# A nanobody against a Streptomyces DUF2795 protein

The surface our binder covers is a patch of helices with a stretch of loop beside it, where exposed hydrophobic side chains lie next to charged ones. It belongs to a DUF2795 domain-containing protein from Streptomyces sp. WMMB 322, and the binder is a nanobody of 121 residues. Every structure and outcome here is computed rather than measured, so the verdicts are predictions.

The target sequence: MSMDVTRLEIARHLEPLFAHGGTADRDALLRAVSASRPEVAQVLGQLPVRQFTSLRQIWEYLPQVPIGL

The starting nanobody: QVQLQESGGGLEQPGGSLRLSCATSGVTGRILLGGWYRQAPGKQRELVATFILRSDIFYADFVEGRFTISRDNAKNTVYLQMNGLRPEDTAVYYCHAKIEDAATGREDHYWGQGTQVTVSS

Folding the sequences together gives this model.
Amino acid sequence: MSMDVTRLEIARHLEPLFAHGGTADRDALLRAVSASRPEVAQVLGQLPVRQFTSLRQIWEYLPQVPIGL
Amino acid sequence: QVQLQESGGGLEQPGGSLRLSCATSGVTGRILLGGWYRQAPGKQRELVATFILRSDIFYADFVEGRFTISRDNAKNTVYLQMNGLRPEDTAVYYCHAKIEDAATGREDHYWGQGTQVTVSS
């Protein structure tokens, strides 16, 4: 459901990209979410075009996204 | 039964330190979230810090780098190291976990009973 976009749900998709010290830019993050999760893609579209070296770095650009309690 | 037990709360002066511990037991599934909330009298419970899945971490803005969440998987324990304590950190601190049940796949929340942290000048 679109109201359920949470940091936990985003992390479920994106954590593997940062495993083993990996990095990703915004386009890689967008590609990691499937068409079945367009709400997540919409949220990730708010990220700047930059390289991310850890998942933690995205949250400063997404302060309104709840943890997923 | 999943159980969470906090310890390590107490009375401190401003600028002091405390380490909170949360021992977990009875977990049969995947821990999705695991961390700490706090509640001051008359206020809503608020997230302090949590692991998200295995390695990602969230800290609330008010932490301002003063607190560090960590864990020891061999002891099934999550810690909150609290440095630079301020009077506004006075609250009951609750351990929290969101756990996916191995048998059913349902996700449920679990809470400890809380440990009091008091910071007074």

We number sequentially along each chain, without an antibody numbering scheme. At the outset, the nanobody's CDR1 and CDR2 gather around the target's L8, and CDR2 extends to the target's E15, L55 and W59. CDR3 reaches the target's R12 and, along with framework residues, the loop from I67 to L69.

Substitutions always refer to the nanobody. Each mutant is made from the working design, the best so far, and compared with it.

## L32S

Predicted binding to the target after L32S is reduced. In CDR1, L32 rests against the target's L8. Serine is short and polar, so it probably leaves that leucine without a hydrophobic partner. The mutant has no reliable placement on the target, which leaves its new contacts unknown.

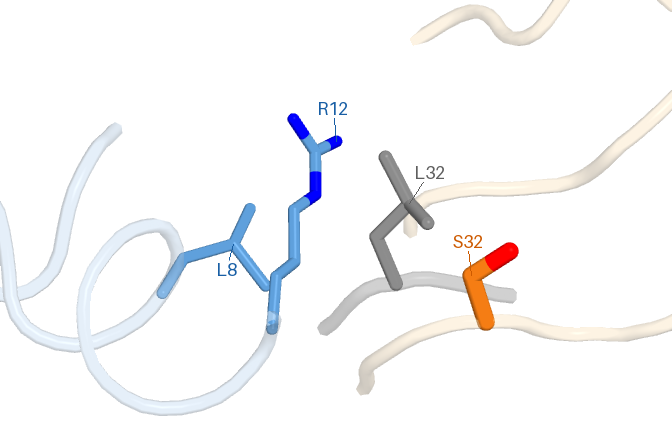
L32S, overlaid on the earlier pose near target L8 and R12, with the old side chain gray, the new one orange and target residues blue. Dashes in these pictures mark polar contacts in a single prediction; the text counts only contacts that most of the models share.

## L53I

With L53I in place, predicted binding is weaker than for the working design. L53, in CDR2, lies across the target's L8, A11, R12 and E15. Isoleucine is just as large but branches next to the backbone, which may fit this helix face less well. No dependable pose emerges to check that.

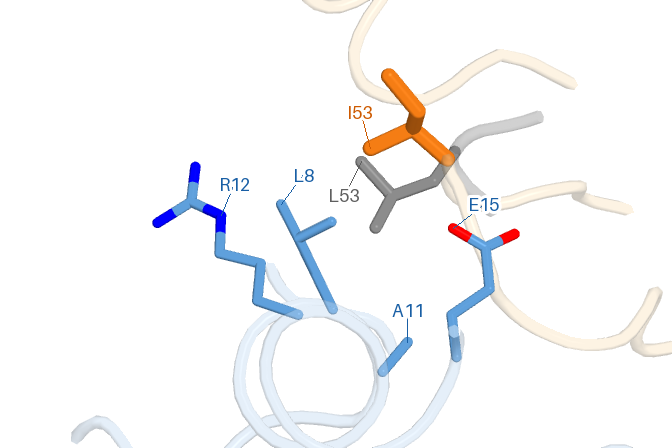
L53I, overlaid on the earlier pose beside target L8, A11, R12 and E15.

## E107K

With E107K, the modelled complex seems more loosely bound. E107, in CDR3, forms a salt bridge with the target's R12, and the nanobody's R30 is already close to that arginine. Lysine plausibly turns attraction into further repulsion, although the mutant's position is uncertain.

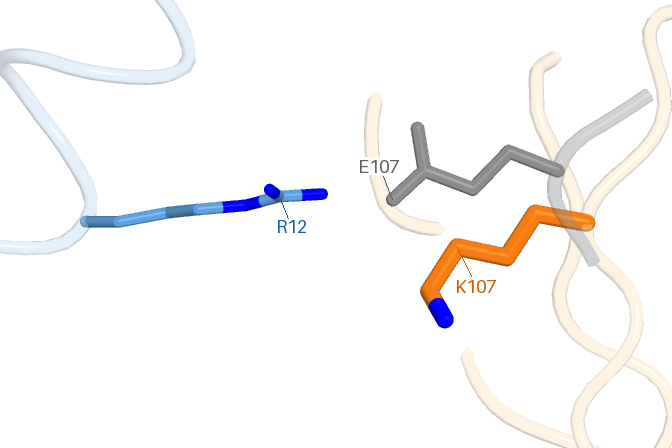
E107K, overlaid on the earlier pose near target R12.

## L32V

After L32V, we expect a loss in affinity relative to the working design. Valine keeps this CDR1 position hydrophobic, but may be too short to meet the target's L8 as leucine does. The binding geometry is unresolved, yet the result suggests that being nonpolar is not enough here.

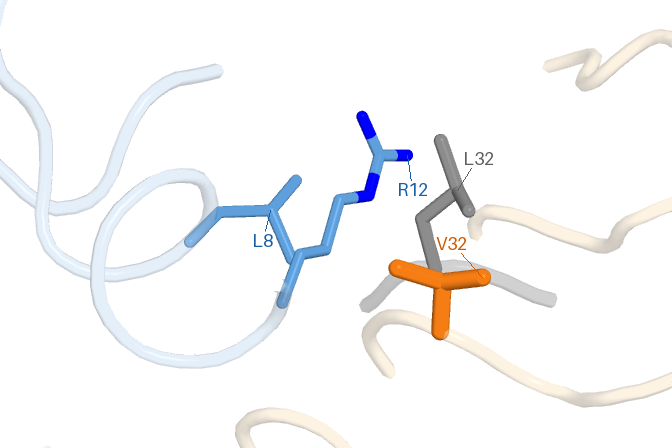
L32V with target L8 and R12.

## L32I+D56A

The predicted affinity of L32I+D56A comes out behind. Isoleucine reshapes the side chain facing the target's L8. Alanine removes the CDR2 aspartate that leans on the target's L55 and hydrogen-bonds to its W59. Either could be costly, and we have no trustworthy pose to help separate them.

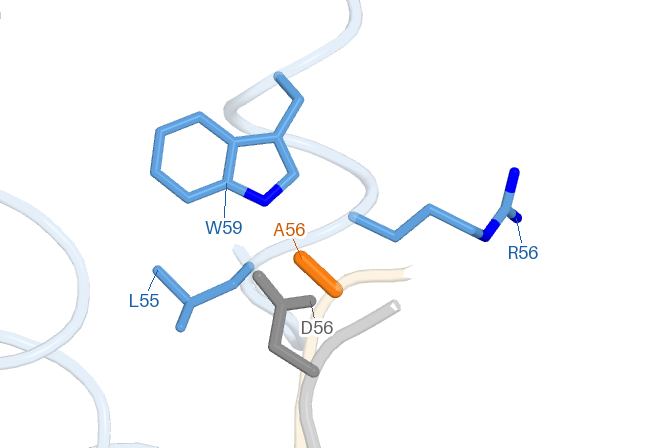
D56A with target L55, R56 and W59.

## I52L+I57V

Modelled binding after I52L+I57V is reduced. Both sit in CDR2, where I52 meets the target's L8 and I57 only grazes its R56. The fuller contact makes position 52 the more natural suspect, but neither substitution is tested alone, and the mutant cannot be placed with confidence.

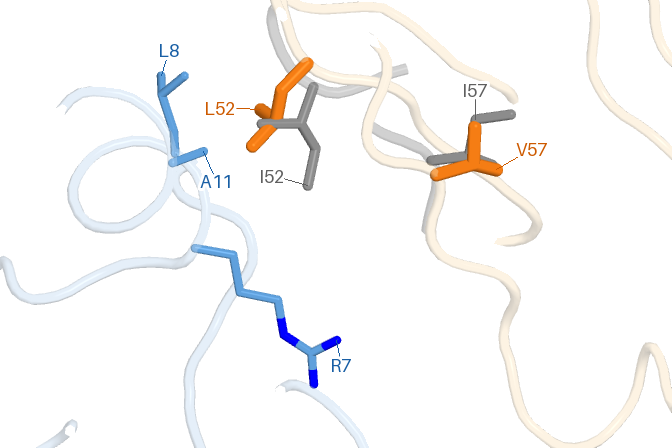
I52L+I57V, overlaid on the earlier pose near target R7, L8 and A11.

## L33I+L53V+I57Y

With L33I+L53V+I57Y in place, binding is predicted to be weaker. L33, in CDR1, spans the target's L8 and I67, while L53 covers the helix and I57 is peripheral. Valine shares the early branching of the isoleucine we tried at 53, so it may share its difficulty. With the pose undetermined, the other substitutions remain suspects too.

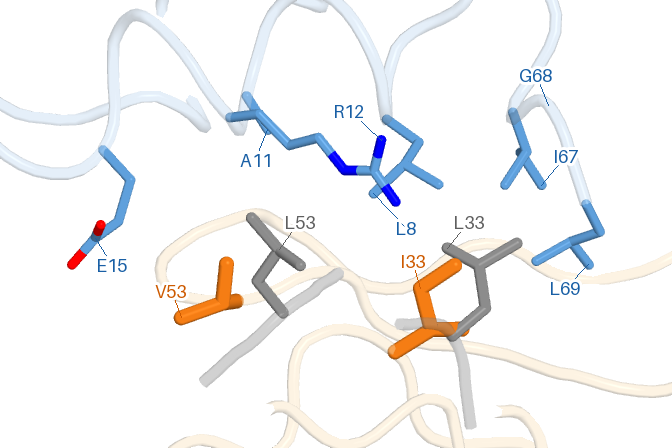
L33I and L53V with target L8, A11, R12, E15 and I67 to L69.

## L33I+R54E

With L33I+R54E, the computed complex seems more loosely bound. R54, in CDR2, hydrogen-bonds through its backbone to the target's E15. Glutamate could keep that bond, but would bring a negative charge near another. Isoleucine also alters the shape offered to the target's L8 and I67, and no clear pose tells us which matters.

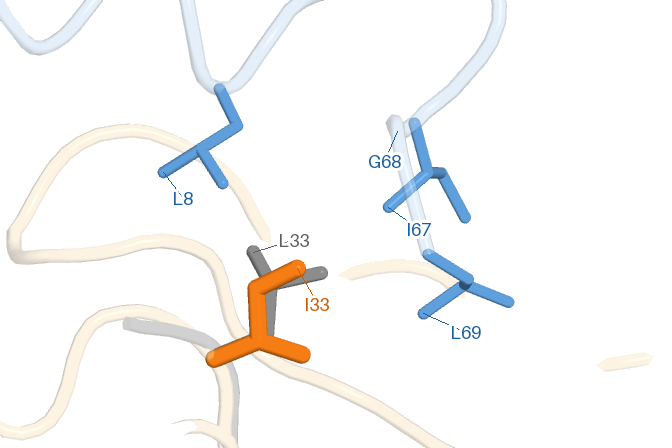
L33I with target L8, I67, G68 and L69.

## D56N

After D56N, the nanobody is predicted to lose affinity. Asparagine keeps the outline of the aspartate that meets the target's L55 and W59, but drops its charge. A carboxylate may be the better hydrogen-bond acceptor for the tryptophan, though the mutant's own contacts are unresolved. The starting sequence is still our working design.

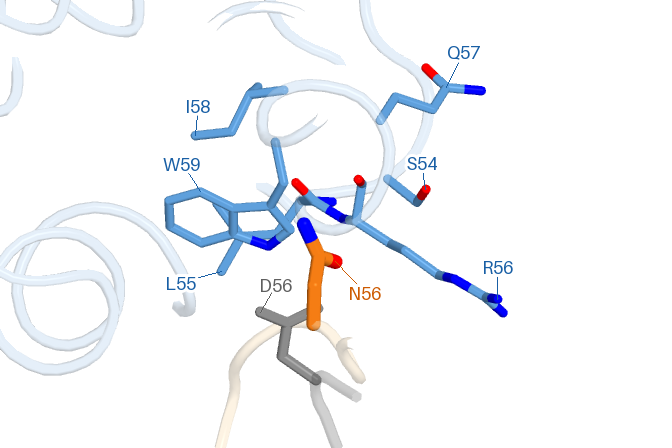
D56N, overlaid on the earlier pose beside target S54 to W59.

## S55I+F58Y

The predicted affinity of S55I+F58Y comes out ahead. In CDR2, S55 hydrogen-bonds to the target's E15 through both backbone and side chain. Isoleucine gives up those bonds and nestles among the target's A11, E15, F18, A19 and L55. Nearby, Y58 keeps phenylalanine's contact with the target's I67 but loses the one with R7.

Elsewhere, the nanobody's R30 gains a salt bridge to the target's E15, and I52 picks up the target's I67 as L33 lets go of it. Covering more hydrophobic surface from position 55 is an appealing explanation, although the pair is never separated. Both substitutions enter the working design.

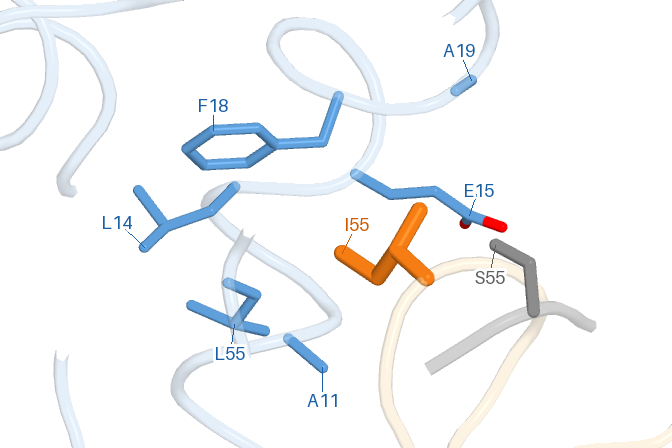
S55I with target A11, L14, E15, F18, A19 and L55.

## L53H

Predicted binding after L53H is sharply reduced. Histidine puts a polar ring where leucine covers the target's L8, A11, R12 and E15. Burying its nitrogens without suitable partners could be expensive, but we get no credible pose in which to see this.

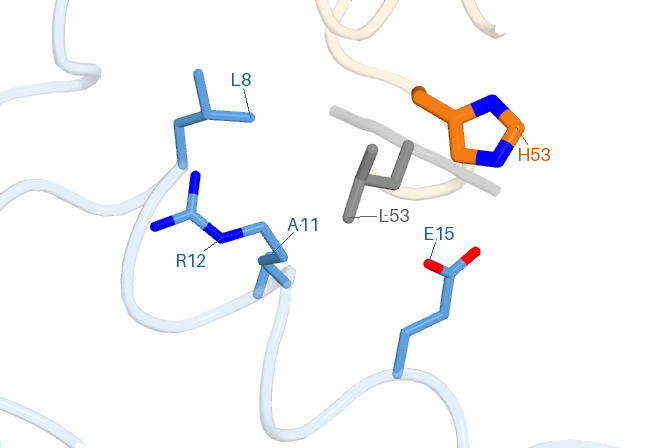
L53H with target L8, A11, R12 and E15.

## L33M+R54K

With L33M+R54K in place, expected binding is weaker than for the working design. L33 now touches the target's L8 and L69, and methionine keeps these and adds I67. Lysine at 54, like arginine, only skims the target's E15. The framework's L47 also gains the target's I67, while the nanobody's I52 loses both R7 and I67. That cost to CDR2 may outweigh the additions.

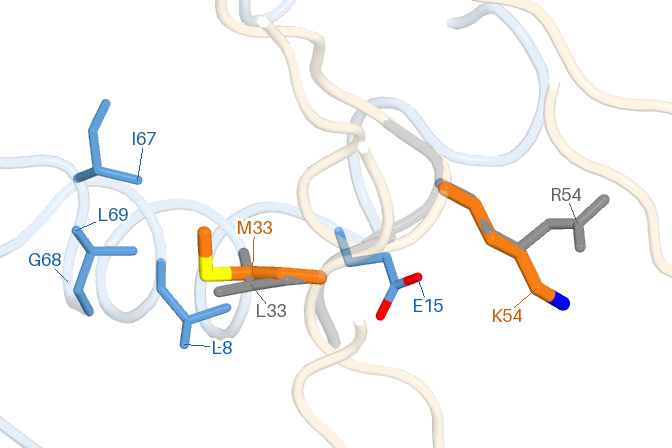
L33M+R54K with target L8, E15, I67, G68 and L69.

## L33F+I55L+I57N

With L33F+I55L+I57N, the modelled complex seems much more loosely bound. Phenylalanine adds bulk by the target's L8 and L69, leucine reshapes the side chain next to its F18, and asparagine makes the fringe near its R56 more polar. A poor fit at 33 or 55 is plausible, but no convincing arrangement emerges and we cannot single one out.

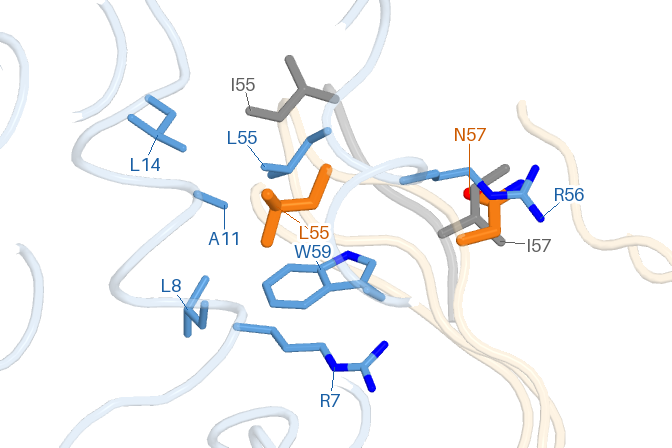
I55L and I57N, overlaid on the earlier pose among target residues including L8, A11, L55, R56 and W59.

## G34L

After G34L, the nanobody shows a predicted gain in affinity. Neither glycine nor leucine at this CDR1 position makes lasting contact with the target, so the contacts do not explain it. Leucine might restrict the backbone or support neighboring binding residues, but that is conjecture. G34L joins the working design.

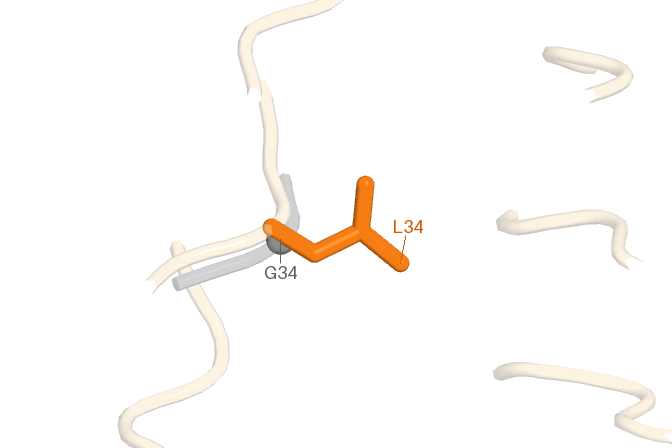
G34L, with no target residue close enough to draw.

## R30E+L33I+L53F

The predicted affinity of R30E+L33I+L53F comes out ahead. R30, in CDR1, pairs with the target's E15 but also sits near the like-charged R12. Glutamate has neither interaction and makes no persistent contact. I33 keeps the target's L69, F53 keeps its A11, R12 and E15, and both release L8.

The nanobody's R54 now settles against the target's E15, and K98 against L69. Meanwhile, I55 loses the target's A11, and E107 loses its salt bridge to R12, so that pairing is not indispensable.

Relief of charge repulsion may help, as may a flat nonpolar ring along the helix, but none of the three is tested alone. Notice that L33I also appears in two weaker mutants, so its value may depend on its company. We carry all three forward.

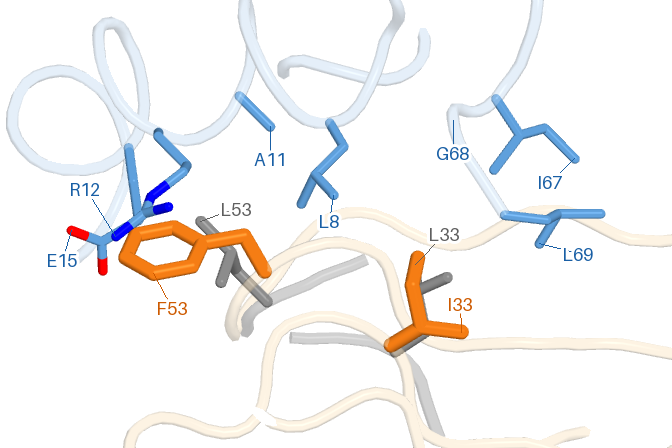
L53F and L33I with target L8, A11, R12, E15 and I67 to L69.

## L32F

Computed binding after L32F is greatly reduced. Phenylalanine touches the target's L8 and R12, just as leucine does in the working design, and I33 even regains L8. However, a salt bridge from E100, in CDR3, to the target's R12 disappears. The ring may disturb that pairing. Together with the earlier mutants at 32, this suggests a close fit to leucine's size and shape.

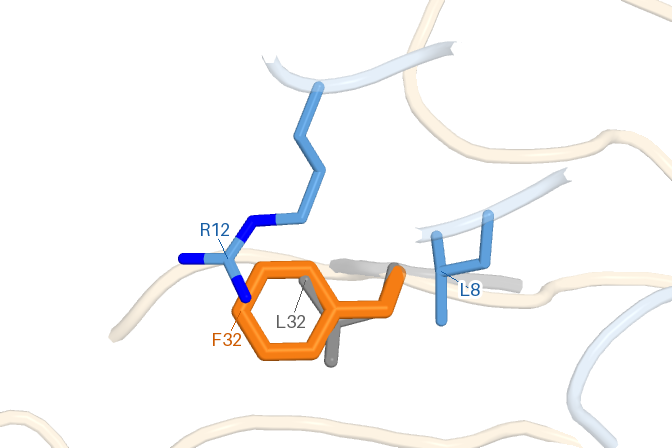
L32F with target L8 and R12.

## A102S+A103V

With A102S+A103V in place, predicted binding is about the same as for the working design. These CDR3 positions do not consistently reach the target before or after, so the added hydroxyl and extra bulk presumably have little to act on. We keep both alanines.

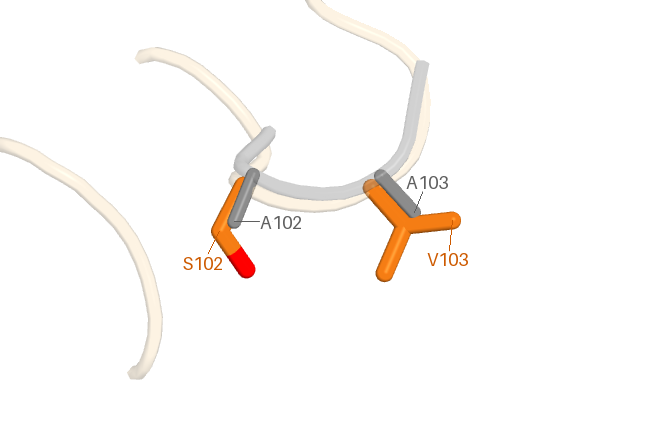
A102S+A103V, with no target residue near enough to show.

## I33L+I55D

With I33L+I55D, the modelled complex seems far more loosely bound. Leucine at 33 keeps the contact with the target's L69. Aspartate at 55 abandons isoleucine's contacts with the target's E15, F18 and L55, and puts a negative charge close to E15.

The nanobody's K98 also slips off the target's L69, and a new salt bridge from E30 to the target's R12 does not make up the difference. Aspartate is the likelier cause, though it is not tested alone.

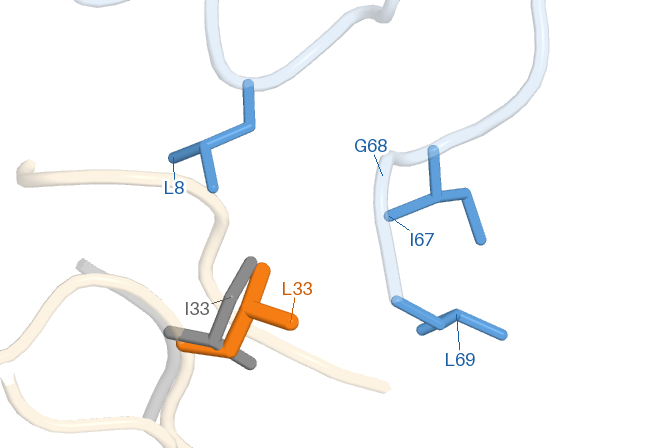
I33L with target L8, I67, G68 and L69.

## A102S

After A102S, we expect parity in affinity with the working design. Serine, like alanine, finds no regular partner on the target from this part of CDR3. That agrees with the double mutant, and the working design stays as it is.

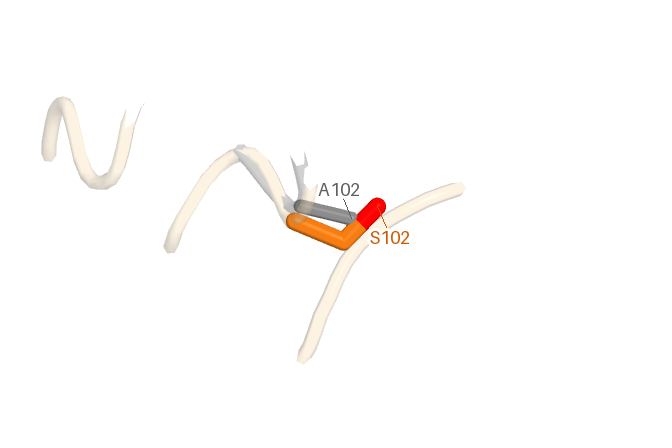
A102S, with no target residue in drawing range.

## What this target wants from a binder

The best design overall is R30E+L33I+G34L+L53F+S55I+F58Y. It is predicted to bind far better than the start, with a confidently modelled interface.

Its sequence: QVQLQESGGGLEQPGGSLRLSCATSGVTGEILILGWYRQAPGKQRELVATFIFRIDIYYADFVEGRFTISRDNAKNTVYLQMNGLRPEDTAVYYCHAKIEDAATGREDHYWGQGTQVTVSS

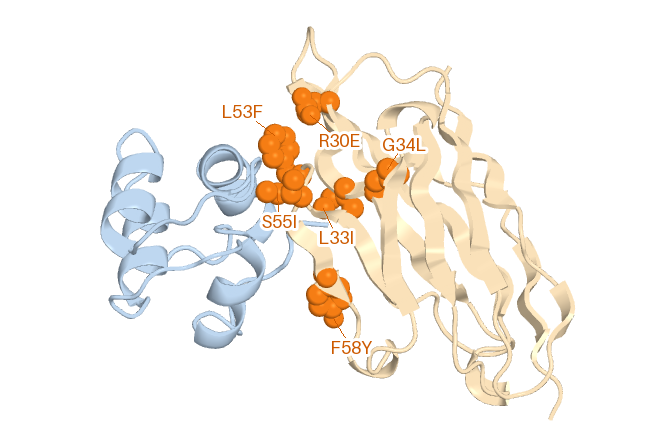
The whole final complex, with the target pale blue, the nanobody pale orange and side chains that differ from the start as orange spheres.

The predictions favor a largely hydrophobic surface built around CDR2. The nanobody's I52 meets the target's R7, L8 and I67, F53 lies along A11, R12 and E15, and I55 reaches E15, F18 and L55. Leucine is the preferred side chain at 32, against the target's L8 and R12. On the target's loop, the nanobody's Y58 covers I67, while I33, L47 and K98 surround L69. The choices at 30, 33, 53, 55 and 58 are supported only in combination.

Polar contacts frame that surface. The modelled design uses acidic side chains at 56 and 100 for the target's W59 and R12, arginine at 54 for its E15, and lysine at 98 for the backbone of its G68. Leucine at 34 is favored without touching the target, while the substitutions tried at 102 and 103 make little difference.

The predictions argue against shrinking or enlarging L32, putting isoleucine or histidine at 53, and removing the charge of D56. They also suggest keeping positive side chains away from the target's R12 and negative ones away from its E15. Throughout, shape appears to matter as much as chemical class, since even conservative substitutions can lower predicted affinity.